Side-chain substitutions in a minibinder against archaeal ribosomal protein eL18

The binder, an 82-residue miniprotein, covered a lysine-rich surface of large ribosomal subunit protein eL18 from a Micrarchaeota archaeon, comprising a strand near the C terminus and the neighboring helices and loops. All structures were computed, and every binding outcome was a prediction drawn from a modeled interface rather than a measurement.

Target sequence: MKKSKFRGPENAELKALVAMLEKTARKSHSGVWATVAEFLQKPARVKKNKAVNLYKLEKIAKDGDTIVVPSVLLGVGELKKKITVAAFKASKSAREKLGKNLISVREMAEKNPEGKKVRIILG

Starting binder sequence: DEEDEEVPPPPEILELFEELRKELEASGGYARLRKTKDGNYILYMSDNDKEYTVVADEETVIELLRRLLRRYRRRRRRRRRQ

Here is the predicted structure of the unmutated complex.
Amino acid sequence: MKKSKFRGPENAELKALVAMLEKTARKSHSGVWATVAEFLQKPARVKKNKAVNLYKLEKIAKDGDTIVVPSVLLGVGELKKKITVAAFKASKSAREKLGKNLISVREMAEKNPEGKKVRIILG
Amino acid sequence: DEEDEEVPPPPEILELFEELRKELEASGGYARLRKTKDGNYILYMSDNDKEYTVVADEETVIELLRRLLRRYRRRRRRRRRQ
């Protein structure tokens, strides 16, 4: 007897991202994308509850850092440091404030499959 | 900033971290855990000469440490198969 699950198209896209990240982690032998993939599999409620605002990034990051937020990035606060941020989801405010410094998790994993100098912020 | 000051993690979390550190060191890696005054945990990882950092709150770091420990223990068992 098989357990039936159904979810909308958002679940299919998430499953594809997780599979891509797991493949990337196996090829690179790096724990970065394995850790990101594991977090992305948490319920949506958990990812929303572990949202990260810009003021937290400003406090934690240094110029030149590469940051991954596998939850939700929110736009409260200012971010003056020069960093690249990959977020699973981002508010309109966060997108506007970061502009080209905000990319998708998929794009970052494609450009940096070994996860070099990546800092993961889980909330 | 005062909020960046390091404080000792609770003993329960330190014990869990030490188990992970032993697993990493057995394969030539390294781990370090810091807790800041404002409740952030910063986990530094080095495995296969690849370094990365994870920042998390208390609830999340406990779960992360448990999952990482399972990952490394499973990896060691596969390497020791006969």
């Amino acid at each position: 007897m098989k357990k039936s699950k159904f979810r909308g198209p958002e679940n299919a896209e998430l499953k594809a991202l997780v599979a891509m990240l797991e493949k990337t982690a196996r090829k690179s032998h790096s724990g970065v994308w394995a850790t990101v993939a594991e977090f992305l599999q948490k319920p949506a409620r958990v990812k929303k509850n572990k949202a990260v605002n810009l003021y937290k990034l400003e406090k934690i990051a240094k110029d030149g850092d590469t940051i991954v937020v596998p939850s939700v990035l929110l736009g409260v606060g200012e971010l003056k440091k020069k960093i690249t941020v990959a977020a699973f989801k981002a508010s309109k405010s966060a997108r506007e404030k970061l502009g080209k410094n905000l990319i998708s998790v998929r794009e970052m994993a494609e450009k940096n499959p070994e996860g070099k100098k990546v800092r993961i912020i889980l909330g | 900033d005062e909020e960046d000051e390091e404080v000792p993690p609770p003993p329960e979390i330190l014990e869990l971290f030490e188990e992970l550190r032993k697993e990493l060191e057995a394969s030539g890696g390294y781990a370090r855990l810091r807790k800041t005054k404002d409740g952030n945990y910063i986990l530094y990882m080095s495995d296969n000469d690849k370094e990365y950092t994870v920042v998390a709150d208390e609830e999340t770091v406990i779960e992360l440490l448990r999952r990482l420990l399972r990952r490394y223990r499973r990896r060691r068992r596969r390497r020791r198969r006969q």

Initially, the binder's third strand paired with the target backbone at Val118, Ile120 and Leu122, while its second helix reached target Glu38, Lys42 and Lys50. Each design was built on and compared with the baseline, the best design up to that point. All substitutions were in the binder.

Consider A56M/D57E, which tended to worsen predicted binding. On the third strand, Met56 rested against target Leu122, which alanine had only grazed. In the following loop, Glu57 kept its backbone hydrogen bond to target Gly123 but formed a salt bridge with target Lys56 instead of Lys50. The longer acid may have suited this spot less well, although the two substitutions were not separated.

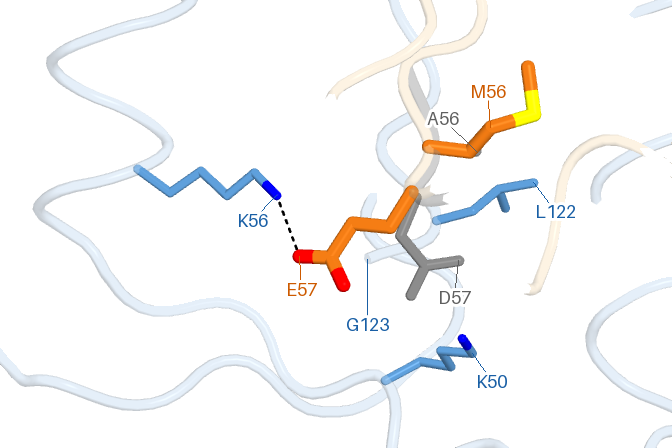
D57E and A56M beside target Lys50, Lys56, Leu122 and Gly123, with old side chains in gray, new ones in orange and target residues in blue. Here and below, any dashes link polar atoms that lie close in one sampled model; the text counts only contacts that most of the models share.

Y52W was expected to raise affinity for the target. Like tyrosine, the tryptophan on the third strand lay against target Gly31, Val32 and Ile120, and its larger ring probably covered this nonpolar patch more fully. Binder Thr53 and Arg71 also gained hydrogen bonds to target Arg119 and the Gly31 backbone, respectively. This design became the baseline.

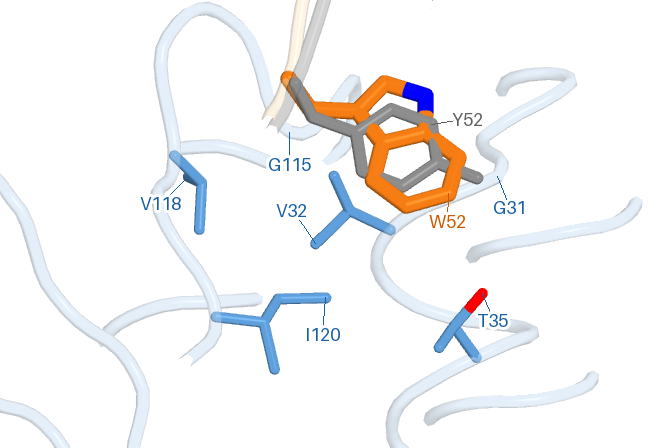
Y52W among target Gly31, Val32, Thr35 and Ile120.

The predicted effect of K50R/A56L on binding, judged against the baseline, was a large reduction. Binder Lys50, on the third strand, had donated a hydrogen bond to the target Ser28 backbone and leaned on Glu114 and Lys116, while binder Ala56 had sat at the edge of target Leu122 and Gly123. Both replacements were bulkier, but the complex could not be modeled reliably, so contacts offered no explanation.

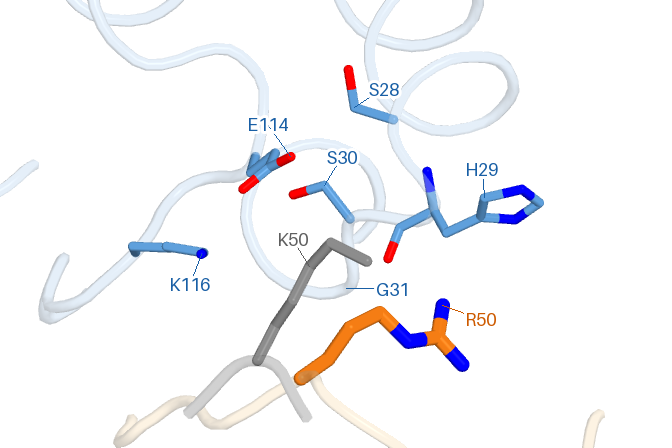
K50R near target Ser28, Glu114 and Lys116.

D57Q, when compared with the baseline, produced much looser modeled binding. The neutral glutamine lost both the salt bridge to target Lys50 and the backbone hydrogen bond to Gly123. The binder shifted, and its Arg71 left target Gly31 and Ala34, suggesting that the aspartate helped hold the whole interface in position.

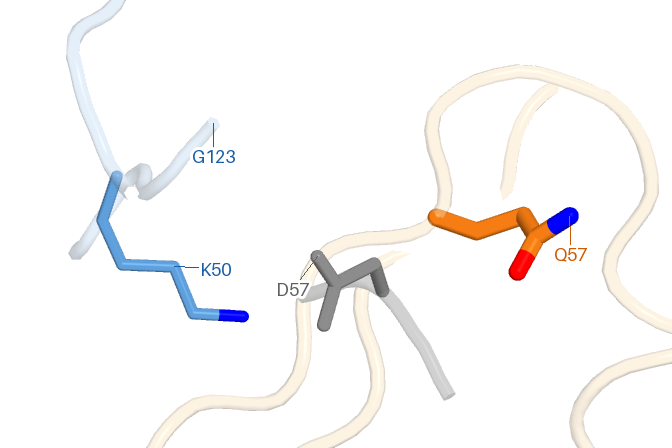
D57Q with target Lys50 and Gly123.

Here E63Q kept predicted binding steady. On the second helix, a hydrogen bond to target Lys42 replaced the salt bridge, and binder Arg67 settled against target Glu38. A neutral polar partner apparently sufficed for this lysine.

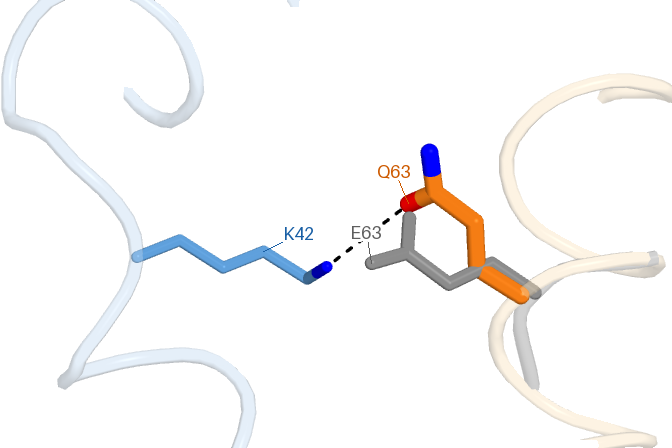
E63Q next to target Lys42.

K50S/V55Q, when placed in the baseline, seemed unfavorable to computed binding. Ser50 hydrogen-bonded to the target backbone at Glu114 instead of Ser28. Gln55 preserved the strand pairing but lost valine's packing against target Ile60, Arg119 and Ile121. A polar amide plausibly suited that largely hydrocarbon surface poorly, though the serine could also have contributed.

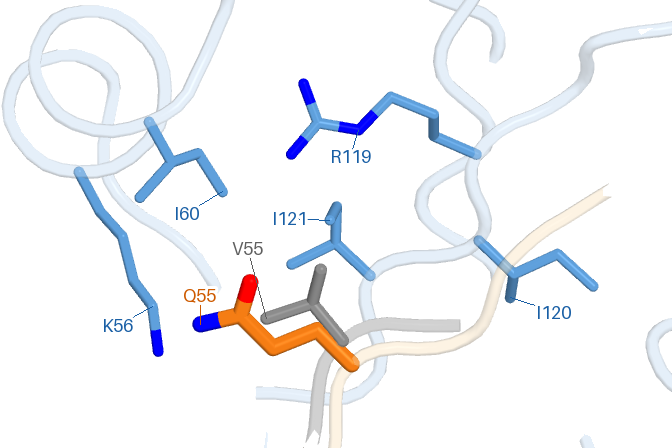
V55Q facing target Ile60, Arg119 and Ile121.

Consider K50N/T60I, which tended to leave predicted binding alone. Asn50 traded the hydrogen bond with target Ser28 for one with the Glu114 backbone and stayed against Lys116. On the second helix, Ile60 retained threonine's contact with target Leu122 and also reached target Lys50. Both appeared tolerated, unless their effects canceled.

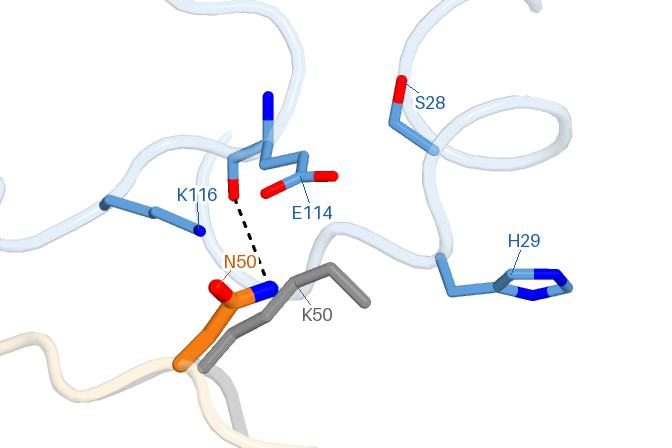
K50N near target Ser28, Glu114 and Lys116.

D38P/V55N was expected to lower affinity. Proline removed the salt bridge from a binder loop to target Lys59. Asn55 kept the strand pairing and touched target Ile121, but no longer Ile60 or Arg119, and binder Val54 and Thr60 drew away from target Leu122. Lost charge pairing, poorer nonpolar packing or both could have been responsible.

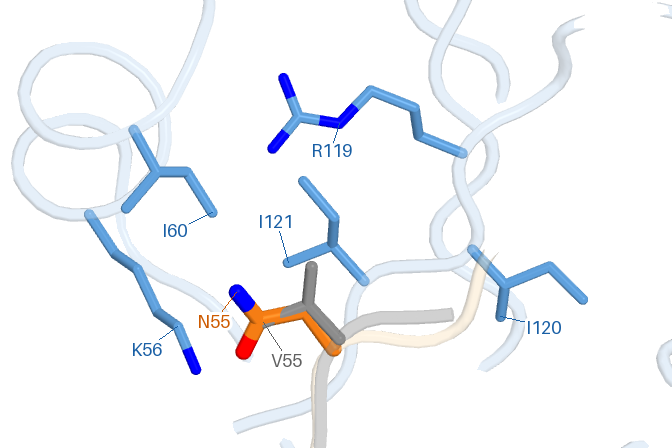
V55N beside target Ile60, Arg119 and Ile121.

The modeled effect of E59D/R67Y, both on the second helix, was neutral. The shorter Asp59 gave up the salt bridge to target Lys50. Whereas Arg67 had only brushed target Glu38, Tyr67 lay along Ala34, Thr35 and Glu38 and hydrogen-bonded to the Ala34 backbone. Binder Arg71, however, lost its polar links to target Gly31, Thr35 and Glu38, so gains and losses may have balanced.

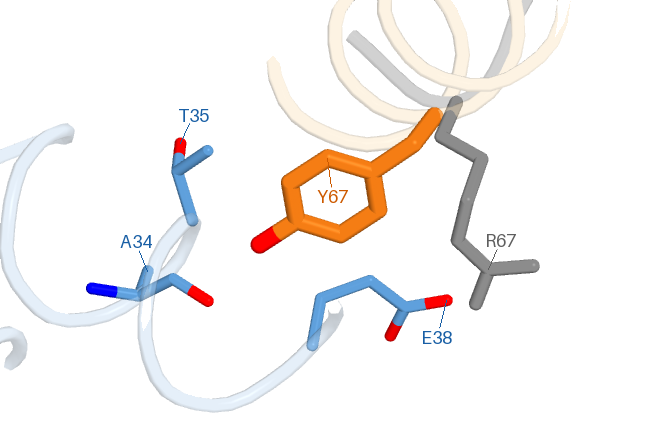
R67Y alongside target Ala34, Thr35 and Glu38.

N48Q produced predicted binding equivalent to the baseline. Either amide in this binder loop made only glancing contact with target His29, consistent with a peripheral position.

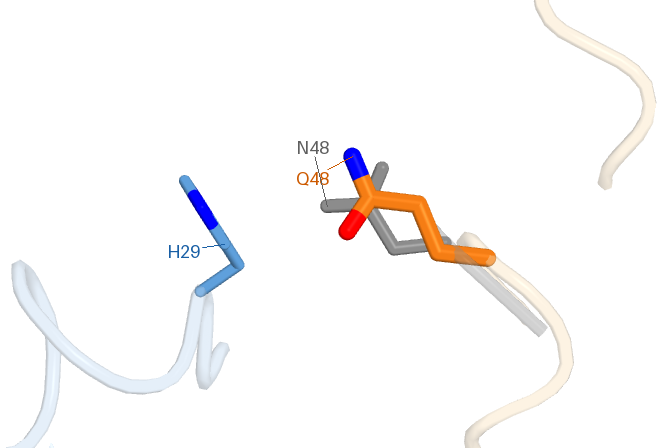
N48Q near target His29.

Here E59N kept computed binding steady. Asparagine hydrogen-bonded to target Lys50 in place of the salt bridge. The charge at binder position 59 thus seemed dispensable, perhaps because binder Asp57 already paired with the same lysine.

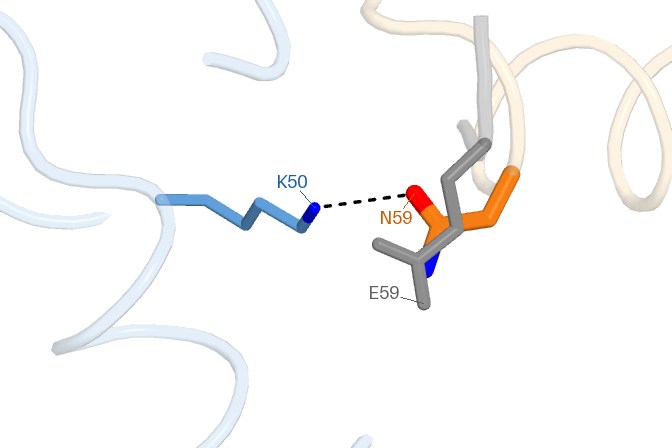
E59N next to target Lys50.

E51R seemed inconsequential for predicted binding. This third-strand position met target Lys117 through a backbone hydrogen bond, which survived the charge reversal and presumably depended little on the side chain.

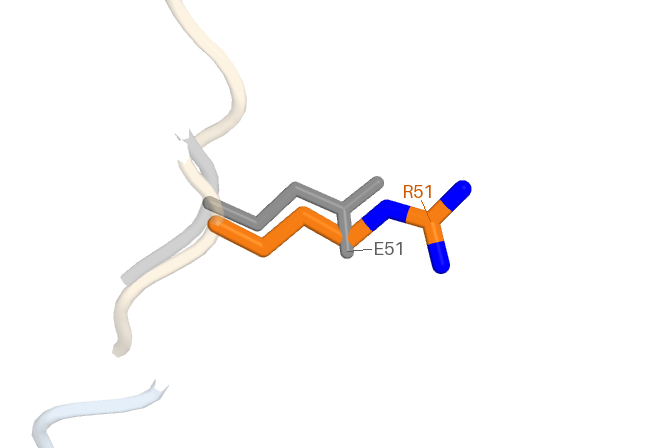
E51R, with no target residue close enough to be drawn.

Consider K50D/E51L, which tended to worsen modeled binding. Leu51 preserved the backbone link to target Lys117. Asp50 stayed against target Lys116, but lost the hydrogen bond to Ser28 and brought a negative charge close to Glu114, a likely source of repulsion.

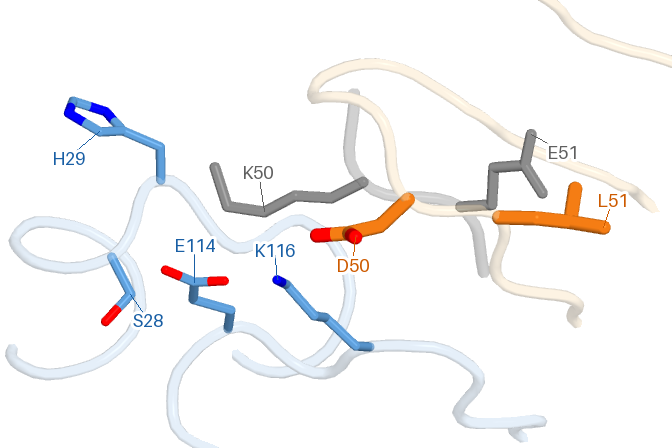
K50D and E51L with target Ser28, Glu114 and Lys116.

V55A/D57H was expected to lower affinity. The small Ala55 still touched target Ile60 but fell short of Arg119 and Ile121. His57 lost the salt bridge to target Lys50 and the backbone bond to Gly123, and binder Glu59 also parted from that lysine. Either substitution could have accounted for the decline.

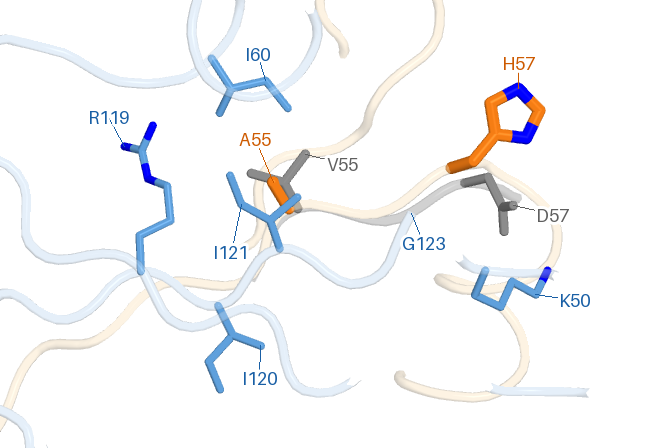
V55A and D57H near target Lys50, Ile60, Arg119, Ile121 and Gly123.

The predicted effect of E51L alone was neutral, and the backbone hydrogen bond to target Lys117 persisted. This pointed to the aspartate as the harmful member of K50D/E51L.

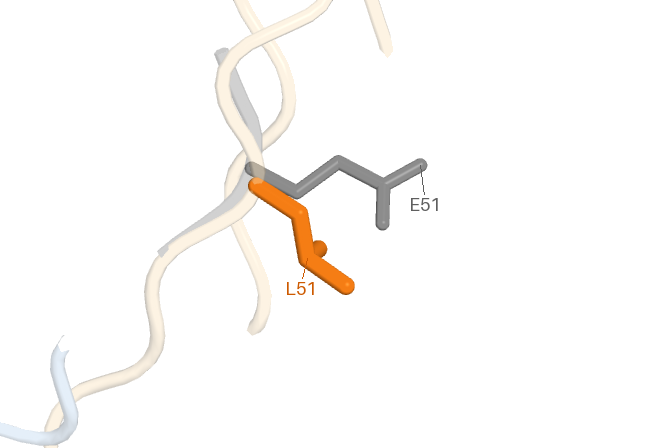
E51L, with no target residue near enough to appear.

D38R/L68A produced much looser computed binding than the baseline. Arg38 replaced the salt bridge to target Lys59 with a close approach of like charges. On the second helix, Ala68 lost leucine's marginal contact with target Thr35, and binder Arg71 disengaged from target Gly31, Ala34 and Thr35. Repulsion was a plausible cause, but the smaller side chain might also have unsettled the helix.

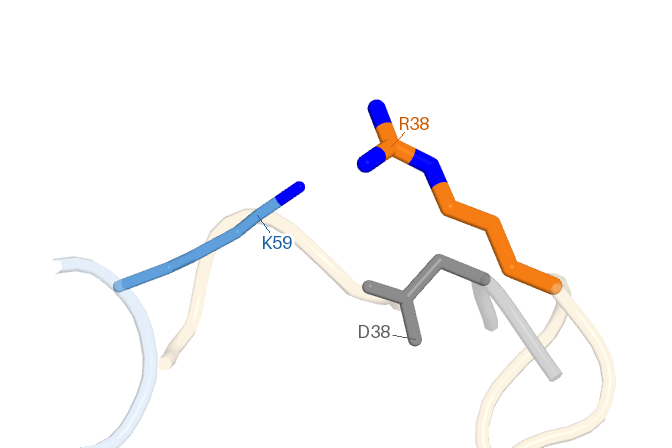
D38R facing target Lys59.

Here K50V/V54A raised predicted binding. Val50 gave up the hydrogen bond to target Ser28 but remained against Glu114 and Lys116. Ala54, on the same strand, largely relinquished valine's packing on target Ile120 and Leu122. Meanwhile, binder Ala56 came against target Leu122, and binder Thr60 and Glu63 against Phe39. Valine's preference for strands may have helped, or the smaller alanine may have let the helix settle closer, but neither was tested alone. Both were carried forward.

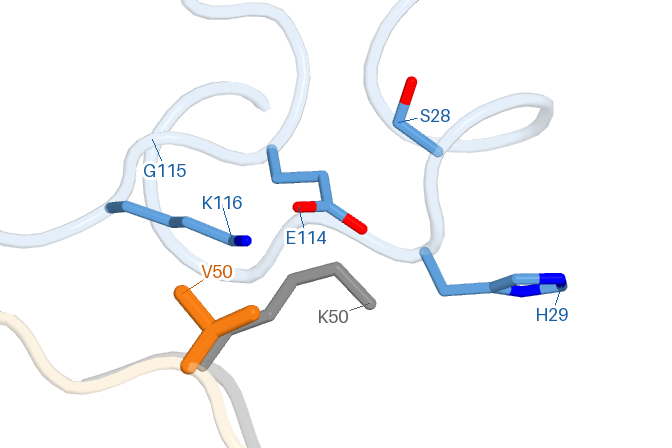
K50V near target Ser28, Glu114 and Lys116.

The best design overall was Y52W/K50V/V54A, which had a confidently modeled interface and was predicted to bind better than the starting binder.

Final binder sequence: DEEDEEVPPPPEILELFEELRKELEASGGYARLRKTKDGNYILYMSDNDVEWTAVADEETVIELLRRLLRRYRRRRRRRRRQ

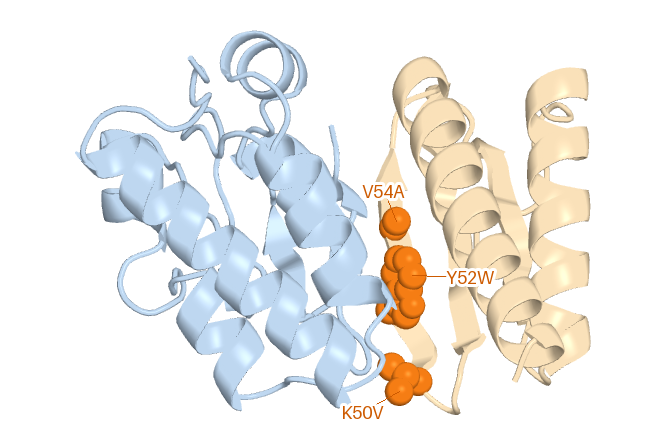
The whole final complex, with the target in pale blue, the binder in pale orange and side chains that differ from the start as orange spheres.

Overall, the predictions favored a binder strand paired with the target backbone from Lys117 to Leu122. On that strand they preferred tryptophan to tyrosine at position 52, over target Gly31, Val32 and Ile120, and valine at 55, against target Ile60 and Arg119. They also favored Val50 together with Ala54, with the binder helix resting on target Phe39 and Leu122 and its Arg71 reaching target Gly31, Thr35 and Glu38. Aspartate was preferred at binder position 57, paired with target Lys50, and apparently at 38, paired with target Lys59. Binder positions 48, 51, 59 and 63 tolerated the alternatives tried.

The predictions argued against placing like charges beside target Glu114 or Lys59, replacing binder Asp57, putting a polar or smaller residue at binder position 55, and enlarging binder Ala56. Apart from D57Q, these warnings rested on paired substitutions and were correspondingly less certain.